The target is a DUF2935 family protein from Bacillota, and the sequence used here may be one domain of it.

Target sequence: MDIQHDLSLRREIDFWVEIMKDHARFMRNGFDPTEEFLFNESDEFFRRFNFLTGQLELEHDGAGMLLPLQNLVLDFIDFKGRVAAGIRDCRILSILPAELVDHIRREALFFFGILARVKGGPRPSRRELNIPGEGTASTAPQVLIPRLQGEFREIAFDELFFWLQISFEHAGVLALYFRPGQEPYMRETLRWERRIRRLYNEVGRAFRASRSPKPFIPISIAIMKQWAVFLQRLFTDLVRCTIPGRQMNVWPRLIDHMIRENNYFIEILEILQRMRG

The site is a mostly helical surface bordered by loops, and the binder is a 69-residue minibinder that faces it with two helices.

Starting design: MSKEFKMSMASAALRFSFLFKKIPFYEKQLKKSKGDKKKYKENKNTLKELKKSLAEAIIRLIEILKKFN

A model of the two together, with the target as the first chain:
């Protein structure tokens, strides 16, 4: 079924394109004011992704637009890699830590893998995604997962490792942005980082022991729903100024971005839970 | 070897892998579409853009190698 006849695939691609647009905004706004070329380059990525969103809305044959999207994601992966290295090597001035840019680079790699399963192309390796295992990652789009029963174990472990790692990294990043006076929130955020990391490590032990990923699916759903409640509370406190702006140096948009990614992971887990495994 | 070089080479490798899969695919589609004037033109234009991307990827690779000698 083409993208025009599969609203679930179209919704999933729209989700990812919005994630890429957010990445471009965060990188653009994180550069030191003297990094004018990098600011402009990040802004250009935002405009390029936004243009492709508009083309999909015109109900053009999605197969015809996926090739330009694949090329754009490749360009963005390269840009993120150069920026992350530049920040780490003190050649690029940004208030974003190199680890955050590496984190969003791995998300772009994952999206490229999803596009590869839809339109063809190479998928990232598990090493490139920083997840356990050898070879290429499954990176299956949501719409195809139920039809891939024979890949259940592979998909479940890849999704658990990727998204649990993304989630505890989110907690770690947020903890960096609390200023003096918000220590209770910072400590609660660090407890979430440890809780999610512990679950990630438990999945790792099961993987190395050749055990089933299936028990971790309902556990991860429960924990991710509780994490979503925390993120929503933090977001609300920021936009309502319950946390004064001088007490946390984070954009509410970044937290909303994390919430949307968390919801995407819960959707995948719910699909996997319904599979016979 | 610097981290920037490693990341630049990884990005180049991913792009070449993509192009080396897509170019032969569209060469085959172009041959198969000779009886359909509209589809033939679409495949021809797509292949042209992919070959332009390959030329750019080669230029970029040369730039990486020159920078990191």
């Amino acid at each position: 079924m083409d993208i025009q006849h599969d609203l679930s695939l179209r919704r999933e691609i729209d989700f990812w394109v919005e994630i890429m647009k957010d990445h471009a905004r965060f990188m653009r706004n994180g550069f030191d004011p003297t990094e004018e070329f990098l600011f402009n380059e990040s802004d250009e990525f935002f405009r390029r992704f936004n243009f492709l969103t508009g083309q999909l809305e015109l109900e053009h044959d999605g197969a015809g637009m996926l090739l330009p999207l694949q090329n754009l994601v490749l360009d963005f992966i390269d840009f993120k890699g150069r920026v992350a290295a530049g920040i780490r090597d003190c050649r690029i001035l940004s208030i974003l830590p190199a680890e955050l840019v590496d984190h969003i680079r791995r998300e772009a790699l994952f999206f490229f893998g999803i596009l590869a399963r839809v339109k063809g192309g190479p998928r990232p390796s598990r090493r490139e995604l920083n997840i356990p295992g050898e070879g290429t990652a499954s990176t299956a789009p949501q719409v195809l997962i139920p039809r891939l029963q024979g890949e259940f174990r592979e998909i479940a472990f890849d999704e658990l490792f990727f998204w649990l790692q993304i989630s505890f990294e989110h907690a770690g990043v947020l903890a960096l942005y609390f200023r003096p006076g918000q220590e209770p929130y910072m400590r609660e955020t660090l407890r979430w980082e440890r809780r999610i990391r512990r679950l990630y490590n438990e999945v790792g032990r099961a993987f190395r022991a050749s055990r089933s990923p299936k028990p971790f699916i309902p556990i991860s759903i429960a924990i991710m729903k509780q994490w979503a409640v925390f993120l929503q509370r933090l977001f609300t406190d920021l936009v309502r100024c319950t946390i004064p702006g001088r007490q946390m140096n984070v954009w509410p948009r970044l937290i909303d971005h994390m919430i949307r990614e968390n919801n995407y992971f819960i959707e995948i887990l719910e699909i996997l839970q319904r599979m016979r495994g | 070897m610097s981290k920037e070089f490693k990341m630049s080479m990884a990005s180049a490798a991913l792009r070449f892998s993509f192009l080396f899969k897509k170019i032969p695919f569209y060469e085959k589609q172009l041959k198969k579409s000779k009886g359909d004037k509209k589809k033939y033109k679409e495949n021809k234009n797509t292949l042209k853009e992919l070959k332009k991307s390959l030329a750019e990827a080669i230029i970029r690779l040369i730039e990486i190698l020159k920078k990191f000698n």

On the target, L67, L74 and F112 form a hydrophobic patch near the loop G120, G121 and P122. Further along come the acidic D75 and D78, then the basic R82, R88 and R91. Nothing here is measured in a lab: all structures and effects are computed predictions.

Step 1 makes R15I in the binder's first helix and is predicted to be deleterious relative to the start. R15 lies against target L74, hydrogen bonds to its backbone and forms a salt bridge with target D75. Isoleucine can make neither polar contact, which may be why the variant has no reliable pose.

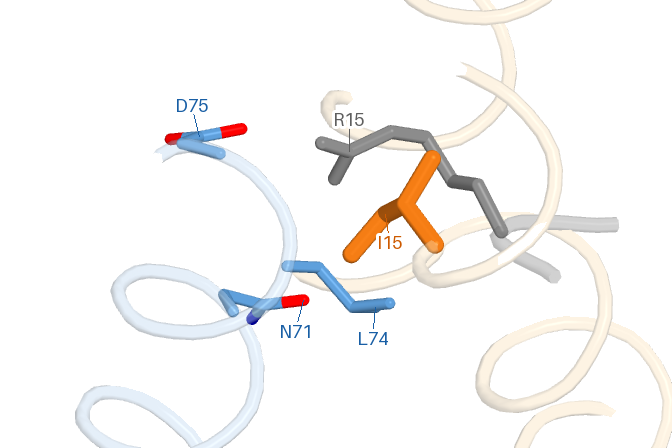
R15I overlaid on the earlier pose, with the old side chain gray, the new one orange and target N71, L74 and D75 blue. Throughout, dashed lines are the polar contacts of just the one model drawn; some don't hold up in repeat predictions, and the text doesn't count them.

Step 2, E4W, near the beginning of the same helix, is predicted to be damaging. E4 rests on target A85 and pairs with target R91. Tryptophan removes the charge and adds bulk. Either could matter, but the binder's placement is too uncertain to tell.

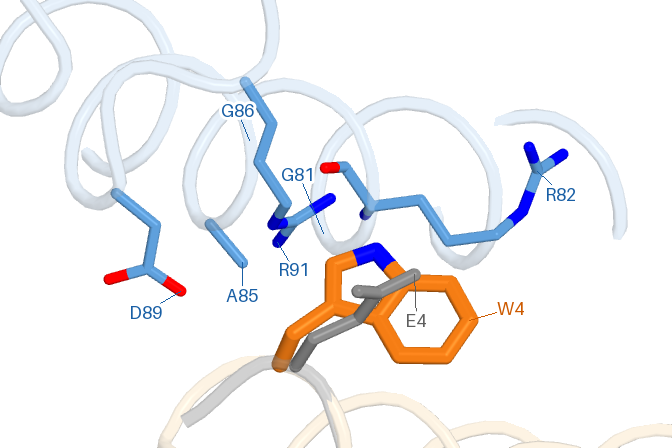
E4W overlaid on the earlier pose, near target R82, A85 and R91.

In step 3, S17V is predicted to be deleterious. S17, in the first helix, touches target P122. Valine has no hydroxyl and is branched close to the backbone, so it may fit poorly beside the loop, although there is no dependable pose to check.

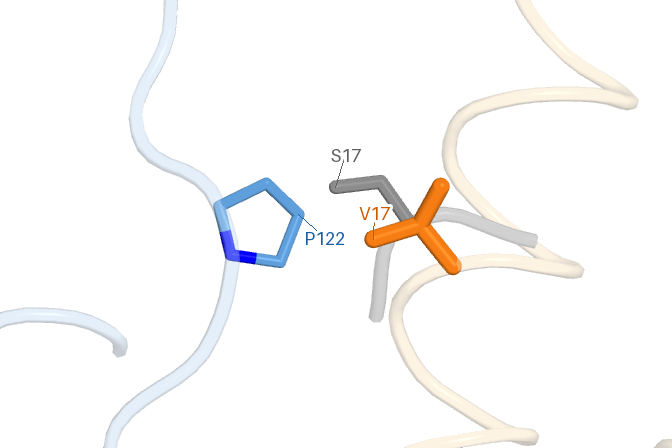
S17V beside target P122.

Step 4 tries R15G, which is predicted to be damaging. Glycine leaves nothing to cover target L74 or pair with D75, and it tends to loosen a helix. As with isoleucine, no clear binding arrangement emerges. The start remains the running best.

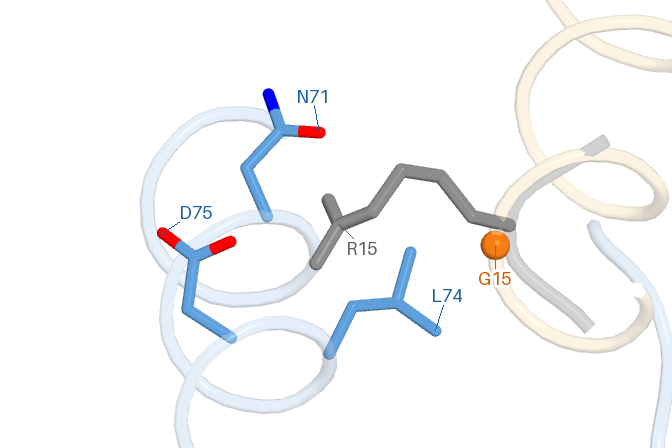
R15G overlaid on the earlier pose, with target N71, L74 and D75.

Step 5, K3E, is predicted to be strongly beneficial. At the tip of the first helix, K3 holds a positive charge close to target R88. Glutamate forms a salt bridge with that arginine and touches target A85, so repulsion plausibly becomes attraction. The pose also shifts: binder R60 now pairs with target D75, while binder L14, S17 and F18 leave target P122. K3E is carried forward as the running best.

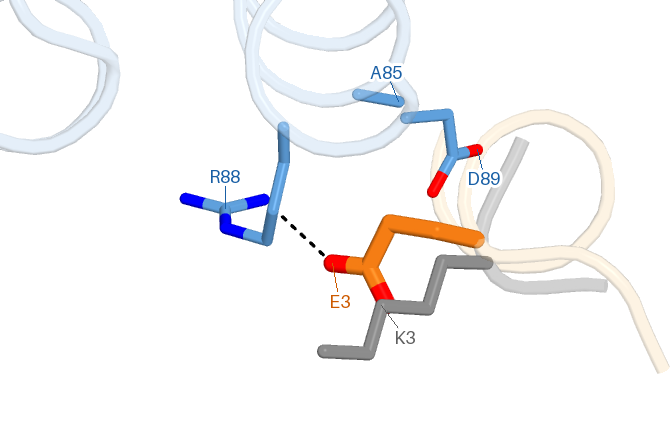
K3E with target A85, R88 and D89.

In step 6, L14F is predicted to be strongly damaging. Midway along the first helix, L14 sits against target L74 and F112. Phenylalanine keeps both and also reaches target L109, P124 and E128, while binder K22 gains a hydrogen bond to the backbone of target G120. These added contacts do not explain the loss, though the ring may be too large for the space.

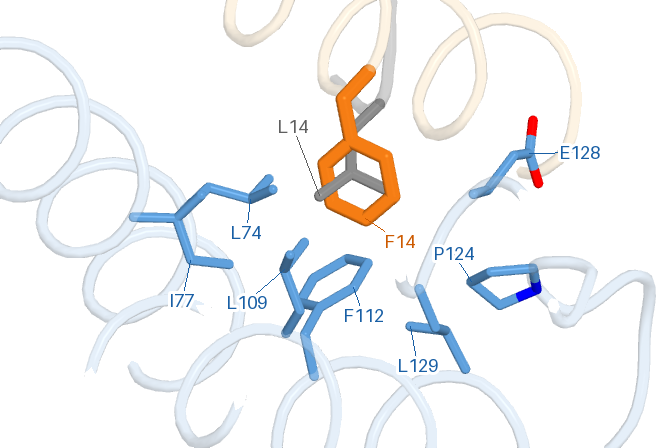
L14F among target L74, L109, F112, P124 and E128.

Step 7 introduces R15M and is predicted to be highly deleterious. In the running best, R15 still covers target L74 and pairs with D75. Methionine is long and flexible but uncharged, and the variant cannot be placed reliably. Together with isoleucine and glycine, it suggests that arginine's charged end matters here.

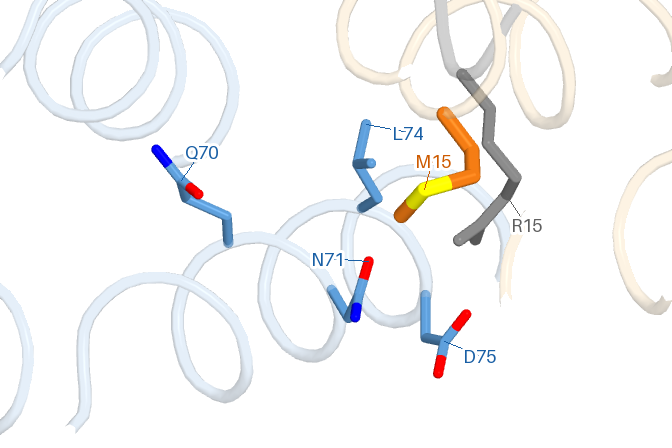
R15M overlaid on the earlier pose, with target Q70, N71, L74 and D75.

Step 8, R60F in the second helix, is predicted to be severely damaging. The mutation removes the binder's other salt bridge to target D75, and the pose becomes uncertain. An aromatic ring is probably a poor partner for this acidic stretch.

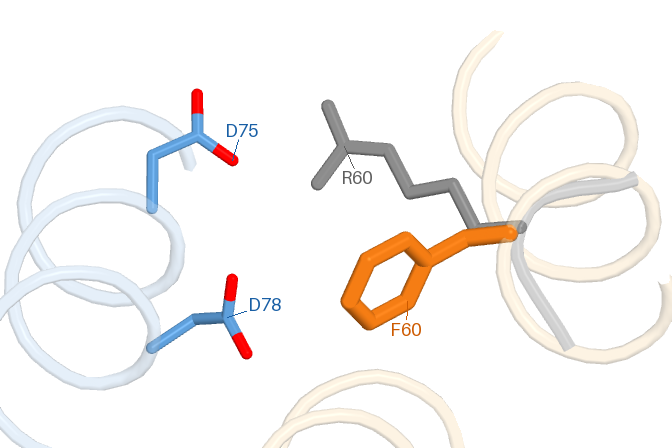
R60F overlaid on the earlier pose, near target D75 and D78.

In step 9, E4R is predicted to be strongly deleterious. The glutamate that pairs with target R91 gives way to a like charge, and no convincing complex results. Repulsion likely compounds the loss of the salt bridge.

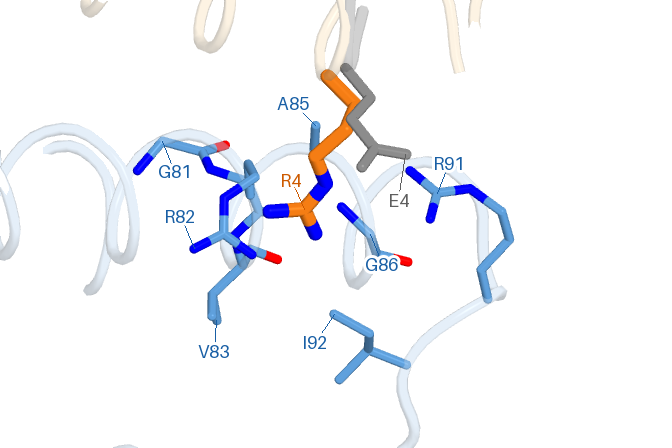
E4R overlaid on the earlier pose, near target R82, A85 and R91.

Step 10 makes S11E, which is predicted to be highly damaging. The small S11, in the first helix, lies directly against target D78. The variant has no trustworthy pose, but a longer, negative side chain would be expected to crowd and repel that aspartate.

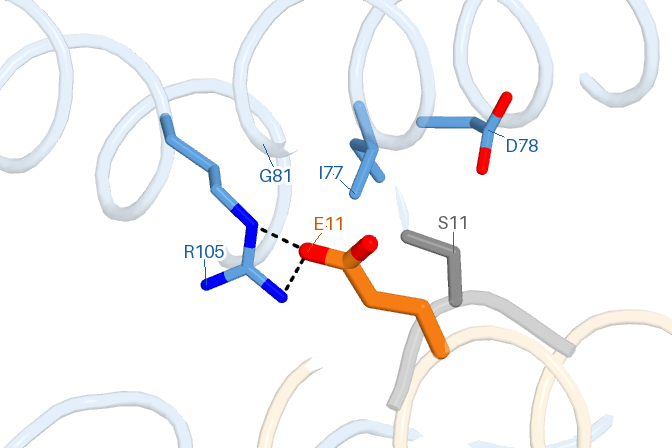
S11E with target I77, D78, G81 and R105.

Step 11, S53M, is predicted to be advantageous. From the second helix, S53 only grazes target N71, whereas methionine settles against both L67 and N71. Its nonpolar length probably extends the binder's cover of the hydrophobic patch. Binder R15 gains a hydrogen bond to target N71 and binder K22 one to the backbone of target G120, while binder F18 loses target L74. The running best is now K3E/S53M.

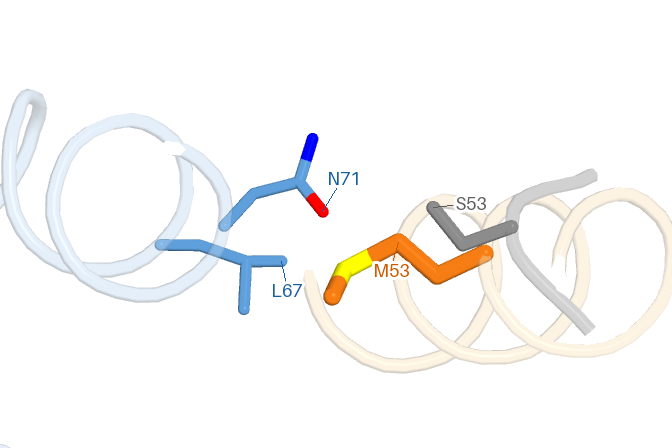
S53M with target L67 and N71.

In step 12, E49K is predicted to be deleterious. E49, in the second helix, leans on target L67, but lysine finds no lasting partner. The first helix changes too: binder S17 and K21 lose their polar contacts with target E128, and binder F25 leaves target G121. Binder S17 and F18 return to target P122, and F18 to target L74, apparently without making up the difference.

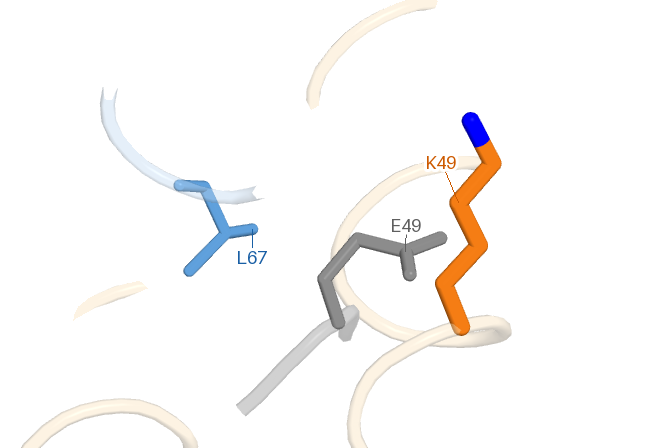
E49K beside target L67.

Step 13 tries L14Q and is predicted to be strongly damaging. Leucine is seated against target L74, F112 and E128, while glutamine only brushes these and L109. Binder F25 also loses target G121. A polar amide likely suits this largely hydrophobic spot poorly, and the phenylalanine result suggests that shape matters as well.

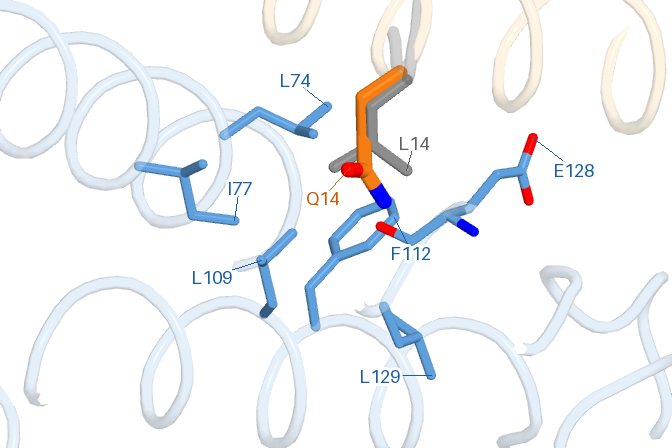
L14Q among target L74, L109, F112 and E128.

Step 14, F25T, is predicted to be damaging. Late in the first helix, F25 lies across target G120, G121 and P122, where glycines leave the backbone open to a flat ring. Threonine keeps no steady contact, presumably because it is too short. As with E49K, binder S17 and K21 lose target E128, binder S17 and F18 meet target P122, and F18 regains target L74.

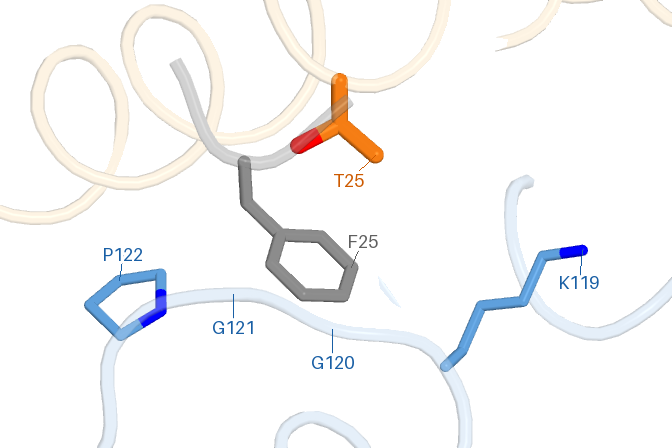
F25T beside target K119, G120, G121 and P122.

In step 15, K21N is predicted to be deleterious. From the first helix, K21 runs along target P122, hydrogen bonds to the backbone of R123 and pairs with E128. Asparagine touches target G121 and P122 and hydrogen bonds to the G121 backbone, but lacks the charge for a salt bridge. Binder S17 also loses target E128, and binder F25 loses target G121. The new loop contacts seem an inadequate replacement.

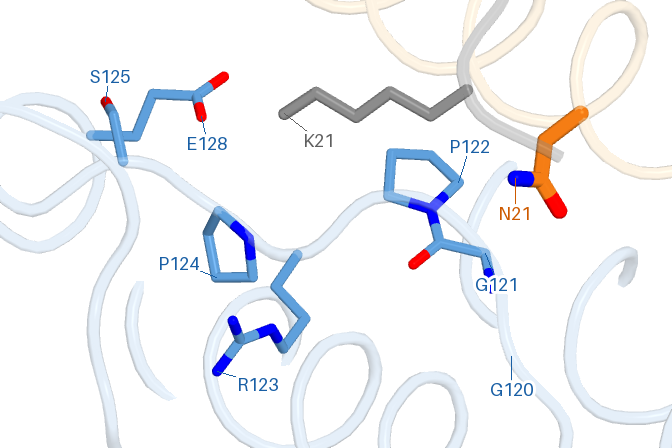
K21N with target G121, P122, R123 and E128.

Step 16 makes E4H and is predicted to be severely deleterious. E4 touches target R82 and forms a salt bridge with R91, while histidine keeps only the R82 contact. Tryptophan, arginine and histidine all do worse than glutamate, which points to the negative charge as the useful feature.

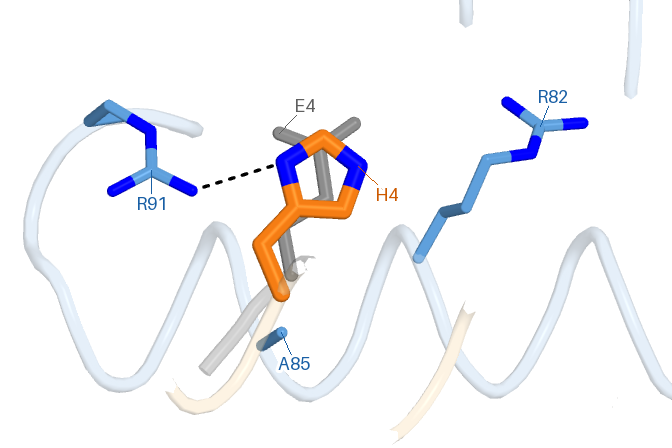
E4H with target R82, A85 and R91.

The best design overall is K3E/S53M, which ranks far above the start and has a confidently predicted interface.

Final design: MSEEFKMSMASAALRFSFLFKKIPFYEKQLKKSKGDKKKYKENKNTLKELKKMLAEAIIRLIEILKKFN

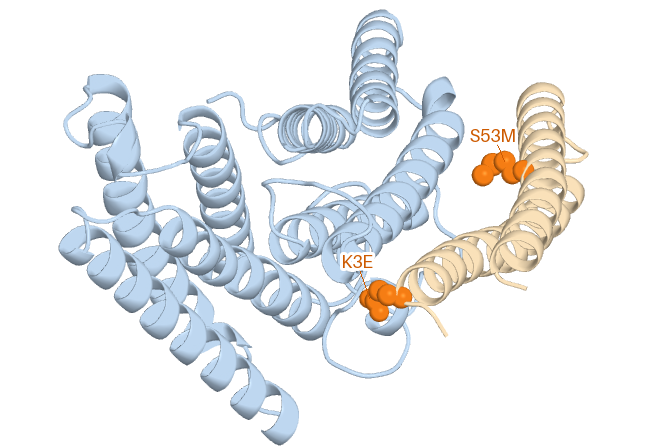
The final complex, with the target pale blue, the binder pale orange and the K3E/S53M side chains as orange spheres.

The predictions favor a binder that matches the target's charges region by region. Glutamates at binder positions 3 and 4 meet target R88 and R91, arginines at binder 15 and 60 meet target D75, and a small, neutral serine at binder 11 fits against target D78. Over the hydrophobic patch, they favor leucine at binder 14 and methionine at 53, with glutamate preferred to lysine at 49. Binder F18 and L50 also cover this patch, but are not varied here. At the loop end, they favor an aromatic ring at binder 25, with binder S17 and K21 holding target E128.

The changes to avoid, by these predictions, are positive charge facing the target's arginines, negative charge against its D78, and loss of either arginine paired with its D75. On the binder, a bulkier or polar residue at 14, valine at 17 and shorter side chains at 21 or 25 are also expected to weaken binding.